The surface this minibinder covered on its target, a START-like domain-containing protein from Flammeovirgaceae, was made up of one face of a helix, the acidic loop leading into it, and nearby strands and turns. Aspartates and glutamates were plentiful there, with a few hydrophobic side chains among them. Nothing here was measured: every structure and every effect on binding is a computed prediction.

Target sequence: MPKYKYRQEFEVNASVKMLYPYFSTAKGLSEWIADEVRSTDQKDHFVFVWNGEERPARMVIKRKENHLKYAFAPTREGEDEEPSYVEFLMDFNEMTQTTFVKVIDYSDMDDEEELNDLWGQFFEELRTLVGA

Starting binder: GISPAKRLARIYEIVNDARLAIRERAARGADGPALERITRSALEELTRQFDISPEELDRYARKLRGIAREALQ

Computed backbone of the complex, before any changes:
């Protein structure tokens, strides 16, 4: 089954420092991006929960306090060669005094309009959480 | 109460799981009625879990049936 790479950028009127815990911690992620995110005793291992289904993930990138990538455990044979992932890169824009968050969502989801709706709603919730 | 984003995530997961199941079963030789049962099961689950408008439900039905038609060609 082919996978699709979704790329979009969202503007948030908050600093990278304010936003970072919402992308880098299980508690922060649980508040907006999933029904629940659990940490484990391994600092780079997480379990995301959507619609009652657990999705184990590893934080495979954590750089410069602004770049995170989570790779998901395979859900079918052969998927481990090309794992699904979600990736975030935050960049503060001095001209607008806001943070632009680039999202890469590599998954089996092939409907760009549905992904725009979903990520748009996630970011609306994030804006509410950070008061932006 | 469930947030709007989390509601959408749940809906789209159900729809996408149905899409993948339709394509997988068609690749294994399933016929039109078998693929339609997958569509109906997904629509029933959406109706059971959510207060979903008839218009929104019809949109998902058209998407899944279109996927089934393409997979059978």
């Amino acid at each position: 089954m082919p996978k699709y790479k979704y790329r979009q950028e969202f503007e948030v009127n908050a600093s990278v420092k304010m936003l970072y815990p919402y992308f880098s911690t299980a508690k922060g992620l649980s508040e907006w991006i999933a029904d629940e995110v659990r940490s484990t005793d391994q600092k780079d291992h997480f379990v995301f929960v959507w619609n009652g289904e657990e999705r184990p993930a590893r934080m495979v990138i954590k750089r410069k306090e602004n770049h995170l990538k989570y790779a998901f455990a395979p859900t079918r044979e052969g998927e481990d060669e090309e794992p699904s992932y979600v990736e975030f890169l935050m960049d503060f824009n001095e001209m607008t005094q806001t943070t632009f968050v680039k999202v890469i969502d590599y998954s089996d989801m092939d409907d760009e309009e549905e992904l725009n709706d979903l990520w748009g709603q996630f970011f609306e919730e994030l804006r509410t959480l950070v008061g932006a | 109460g469930i947030s709007p984003a989390k509601r959408l995530a749940r809906i789209y997961e159900i729809v996408n799981d149905a899409r993948l199941a339709i394509r997988e079963r068609a690749a294994r030789g399933a016929d039109g009625p078998a693929l339609e049962r997958i569509t109906r099961s997904a629509l029933e689950e959406l109706t059971r879990q959510f207060d979903i408008s008839p218009e929104e439900l019809d949109r998902y039905a058209r998407k899944l049936r279109g996927i089934a038609r393409e997979a059978l060609q």

The binder's first helix made nearly all the contacts. Its A5, L8 and Y12 lay along the target helix carrying E114, D117, L118, Q121, F122 and E125. Binder K6 hydrogen-bonded to the backbone of target S30 and A34, while binder R10 and E13 faced target N51 and E53. Further along, binder N16, R19, L20 and R23 met target M1 and the loop from D108 to D110. From the third helix, binder K63 formed salt bridges with target D111 and E114.

In each step a script mutated the incumbent, the best design so far, and the variant was compared with it. Mutations were carried forward only when the variant became the new incumbent.

Step 1 was Y12→L, and predicted binding was improved. The tyrosine had rested against target E114, D117 and L118, with a hydrogen bond to D117. Leucine gave up D117, kept the other two and reached target M109. A compact aliphatic side chain probably suited this partly hydrophobic spot well enough to outweigh the lost bond. This variant became the incumbent.

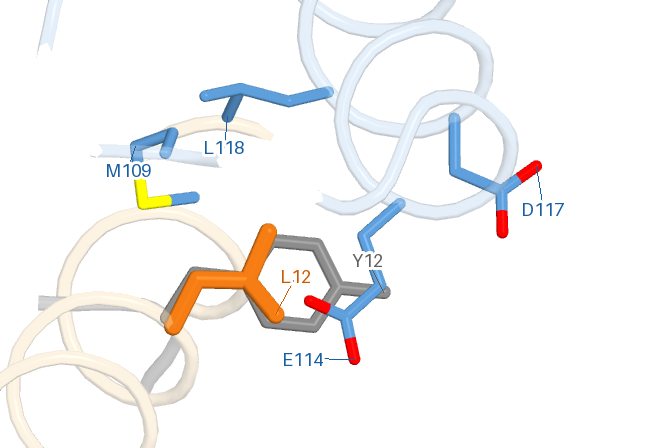
Y12→L beside target M109, E114, D117 and L118, with the old side chain in gray, the new one in orange and target residues in blue. Only one of the repeated predictions is pictured each time, with dashes for its possible hydrogen bonds; only those that persist from model to model count as bonds in the text.

Step 2, R19→K, left predicted binding essentially unchanged. Arginine had hydrogen-bonded to the backbone of target D108 and formed a salt bridge with D110, whereas lysine paired with target D111 and E114. With so many carboxylates in reach, either cation could apparently find partners. The incumbent kept R19.

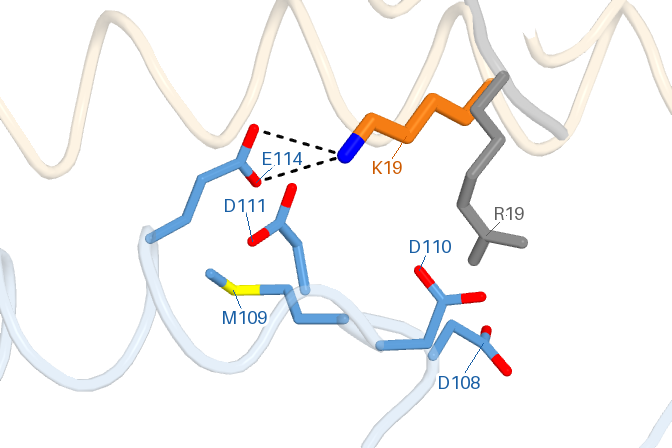
R19→K with target D108, M109, D110, D111 and E114.

With L12→V in step 3, predicted binding was sharply reduced. Leucine had touched target M109, E114 and L118, but valine reached only M109. It was probably too short to span the gap to the target helix, and its β-branched shape is also less favorable within a helix.

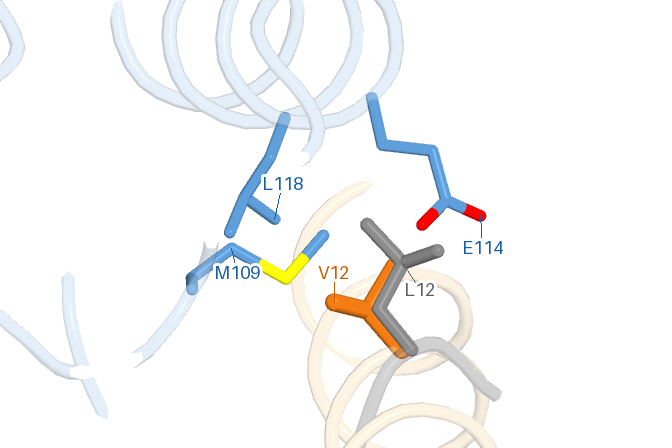
L12→V with target M109, E114 and L118.

Step 4 introduced N16→D, which greatly reduced predicted binding. In the incumbent, the asparagine lay against target M109 and hydrogen-bonded to D108. Aspartate kept only the M109 contact. The two side chains are almost the same shape, so the likely cause was putting a negative charge, in place of a hydrogen-bond donor, beside an acidic loop.

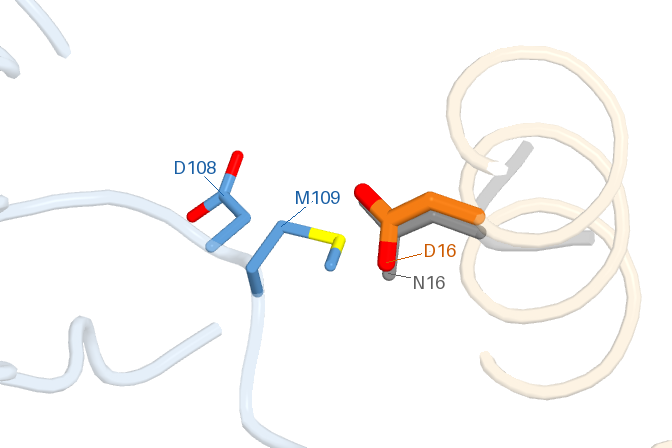
N16→D next to target D108 and M109.

Step 5 combined L8→D/R10→M/R23→M, and predicted binding was heavily reduced. The variant could not be placed reliably on the target. Beforehand, binder L8 had sat against target D117 and L118, binder R10 had paired with target D35, and binder R23 had only grazed target M1. Adding an acid and removing two cations plausibly suited this negative surface poorly, though no single mutation could be blamed.

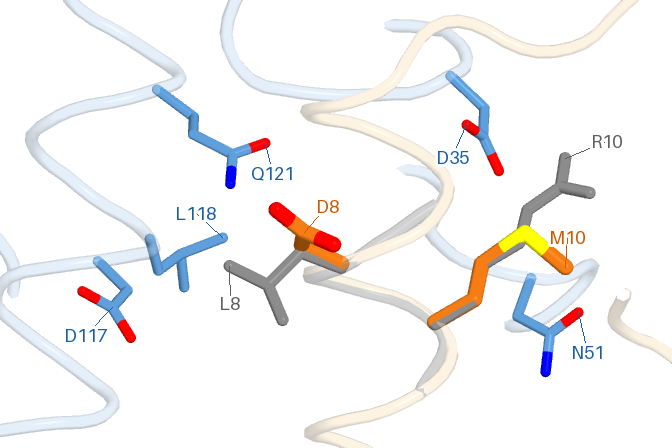
L8→D/R10→M laid onto the earlier design's pose, with target D35, N51, D117, L118 and Q121.

In step 6, A5→E reduced predicted binding by a wide margin. Alanine had nestled against target Q121 and F122, with a backbone hydrogen bond to Q121. Glutamate preserved those contacts but brought its carboxylate close to target E125. Charge repulsion was the most likely explanation, perhaps with crowding as well.

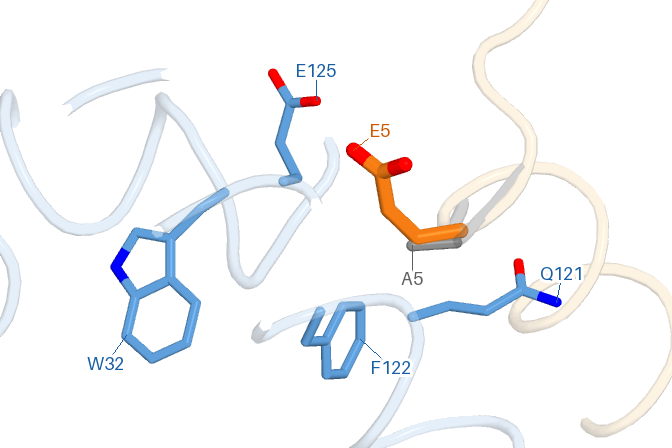
A5→E among target W32, Q121, F122 and E125.

For step 7, A5→T/L12→Y, predicted binding was again greatly reduced. No dependable pose emerged to show what became of the alanine's contacts with target Q121 and F122, or the leucine's with M109, E114 and L118. Tyrosine was already the less favored choice at binder position 12, but the starting design had docked with it, suggesting that the bulkier threonine added a penalty of its own.

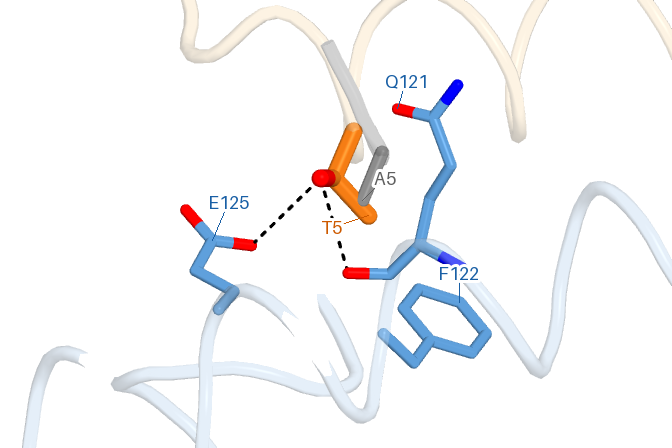
A5→T with target Q121, F122 and E125.

Step 8 tried R19→W/L20→Y and strongly reduced predicted binding. Tryptophan lay against target M1 and D108, without the arginine's backbone hydrogen bond to D108 or salt bridge to D110. Tyrosine met target R76, whereas the leucine had touched M1 and D108. Binder L12 also lost target E114. New packing elsewhere, of binder A9, R10 and E13 on target F122, D35 and W50 respectively, did not compensate. The lost charge, the added bulk or both may have been responsible.

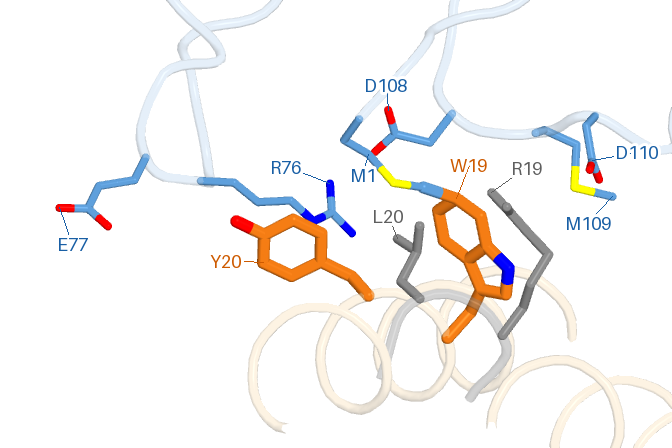
R19→W/L20→Y near target M1, R76, D108 and D110.

Step 9 was R10→L, and predicted binding was reduced. Leucine still touched target N51, as the arginine had, but could not replace its salt bridge with target D35. That pointed to the charge as a useful part of this side chain.

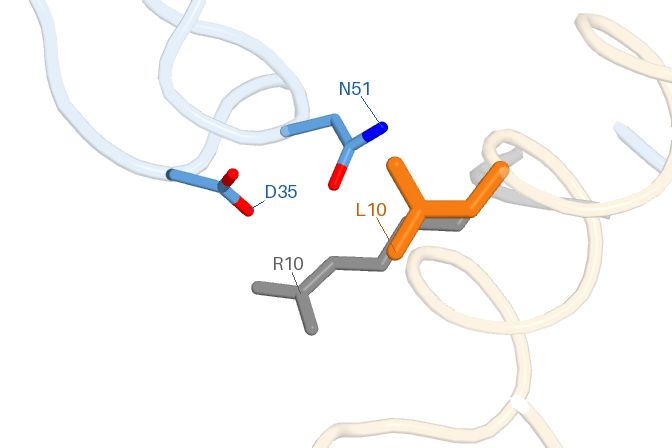
R10→L with target D35 and N51.

After A5→N/L12→Y in step 10, predicted binding was severely reduced. The binder had no trustworthy placement, so its new contacts were unknown. As in step 7, the variant amounted to the starting design with a larger, more polar residue at position 5, and the result suggested little tolerance for that beside target Q121 and F122.

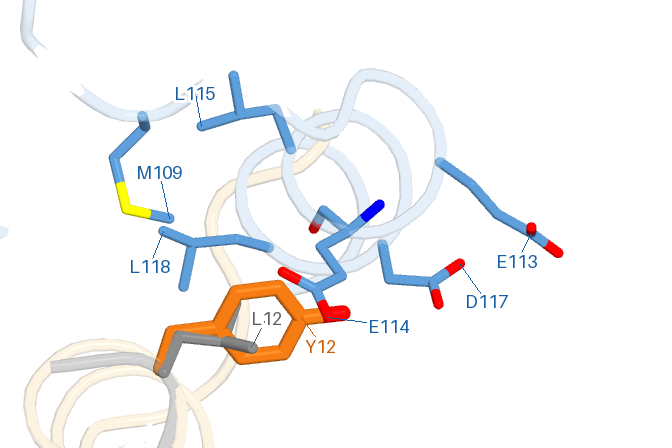
L12→Y laid onto the earlier design's pose, near target M109, E114, D117 and L118.

Step 11 brought L8→K/N16→T/R19→Y, with predicted binding much reduced. The mutations removed the leucine touching target D117 and L118, the asparagine bonded to target D108 and the arginine paired with target D110. The pose was too uncertain to show what replaced those interactions. A lysine near an acid might look attractive, but here it came at the price of a hydrophobic side chain, and its effect could not be separated from the others.

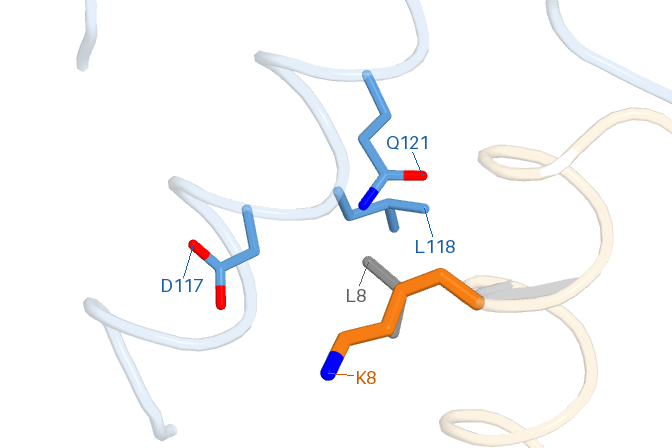
L8→K laid onto the earlier design's pose, with target D117, L118 and Q121.

In step 12, D17→K/L20→V improved predicted binding. The aspartate had made no consistent contact, whereas lysine lay against target E53 and formed a salt bridge with it. Valine kept the leucine's contacts with target M1 and D108. Binder A9, R10 and E13 gained the same packing as in step 8, so that packing alone did not account for the outcome. The charge reversal was an appealing explanation, but neither mutation was tried alone. Both passed into the new incumbent.

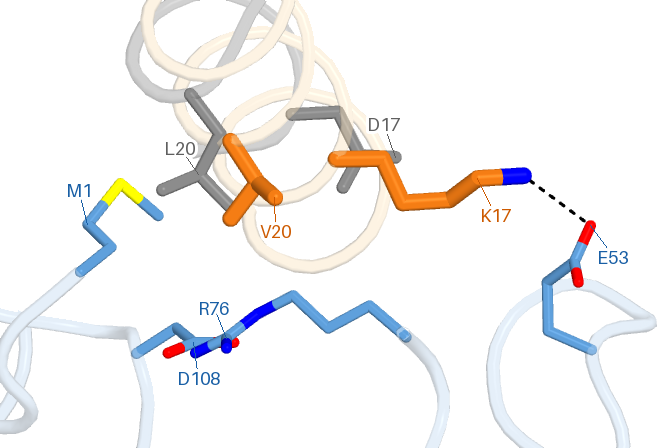
D17→K/L20→V with target M1, E53, R76 and D108.

Step 13 made L8→A/V20→L, and predicted binding was steeply reduced. Where L8 had sat against target D117 and L118, alanine only brushed L118 and Q121. Leucine at binder position 20 touched target M1 and D108, as valine had. Elsewhere, binder R59 gained a salt bridge to target E114, while binder E24 lost one to target R76 and binder E13 left target W50. Poorer packing at position 8 seemed the likelier cause, although the reversion could have contributed.

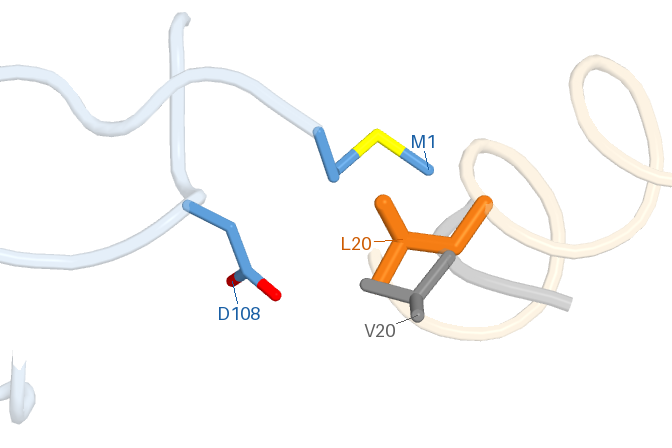
V20→L beside target M1 and D108.

With A5→S/K6→R/E13→T in step 14, predicted binding was drastically reduced. No convincing bound arrangement was found. In the incumbent, the alanine had touched target Q121 and F122, the lysine had bonded to the backbone of target S30 and A34, and the glutamate had lain across target W50, N51 and E53. Even conservative swaps can upset close fits, since arginine presents its donors differently from lysine, but the individual effects were unresolved.

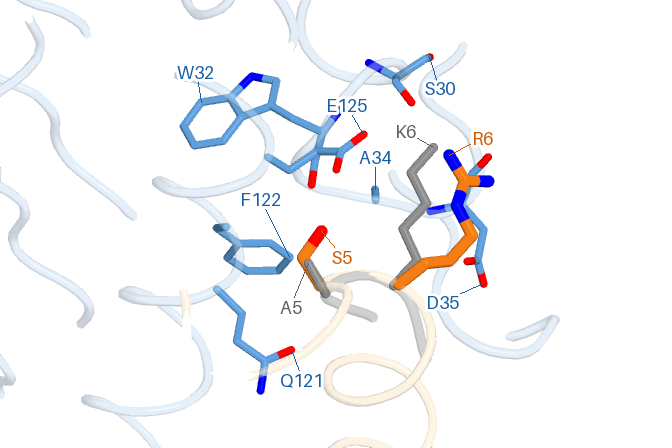
A5→S/K6→R laid onto the earlier design's pose, near target S30, W32, A34, Q121 and F122.

Step 15, N16→H, reduced predicted binding. In this incumbent the asparagine touched only target M109, and histidine added D108. Binder R19 gained salt bridges to target D111 and E114, but binder R10, L12 and E13 lost their packing on target D35, M109 and W50, respectively. The larger ring may have shifted the helix at the expense of those contacts.

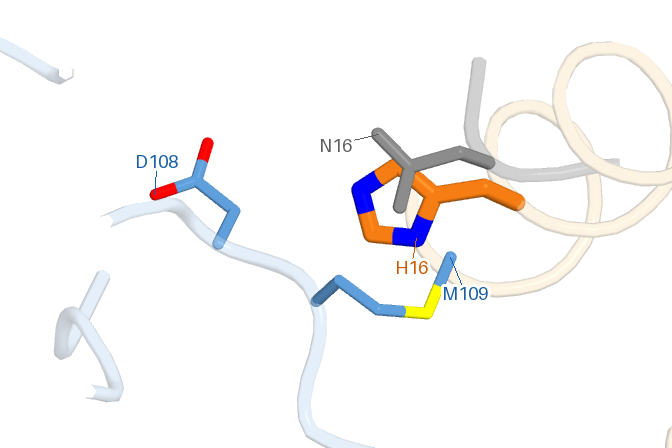
N16→H with target D108 and M109.

Step 16 combined E13→V/N16→H/S41→G, and predicted binding was improved. Valine kept the glutamate's contacts with target W50, N51 and E53, and histidine again touched target D108 and M109. Binder R19 traded its backbone bond to target D108 for salt bridges to D111 and E114, while binder L12 and I14 lost target M109 and N51, respectively. Binder position 41, in the second helix, had no stable contact before or after.

Since histidine alone had been unfavorable, the gain presumably depended on one or both of its companions. Valine removed a negative charge near target E53 and offered W50 a nonpolar partner, which made it the easier one to rationalize. The contacts revealed no role for the glycine. All three mutations were kept.

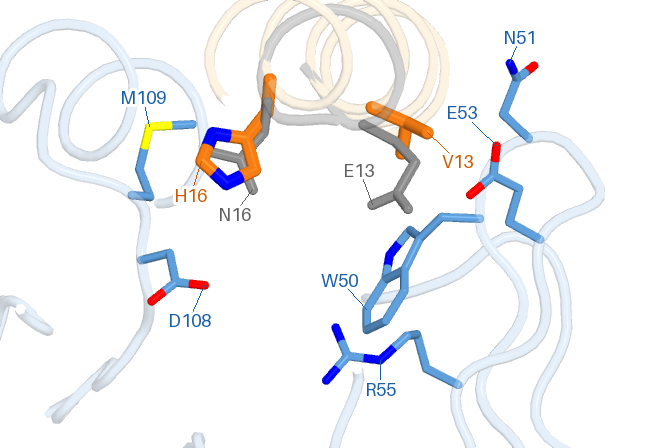
E13→V/N16→H with target W50, N51, E53, D108 and M109.

That variant was the best design overall, with predicted binding greatly improved over the start. It carried Y12→L/E13→V/N16→H/D17→K/L20→V/S41→G, and its interface was modelled with confidence.

Final binder: GISPAKRLARILVIVHKARVAIRERAARGADGPALERITRGALEELTRQFDISPEELDRYARKLRGIAREALQ

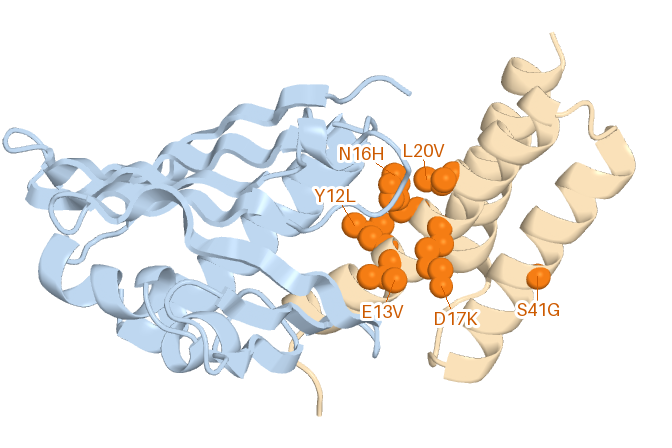
The whole final complex, with the target in pale blue, the binder in pale orange and side chains that differ from the start as orange spheres.

For this target, the predictions favored a helix with closely sized nonpolar side chains bordered by positive charges. The nonpolar part had alanine at binder position 5 against target Q121 and F122, alanine at 9 also on F122, and leucines at 8 and 12 around target L118. Valines at binder positions 13 and 20 belonged to favorable combinations, and histidine at 16 was favored only in company, with asparagine preferred in the direct comparison.

Around those residues, the favored design used binder K6 to bond to the target backbone, R10 to pair with target D35 and K17 to pair with target E53. Binder R19, R23 and K63 met target D110, D111 and E114, and lysine served about as well as arginine at position 19. The predictions went against acids at binder positions 5 and 16, against valine or tyrosine in place of L12, and against losing the charge at 10. They also disfavored every combination that enlarged A5, replaced L8 or put an aromatic ring at 19.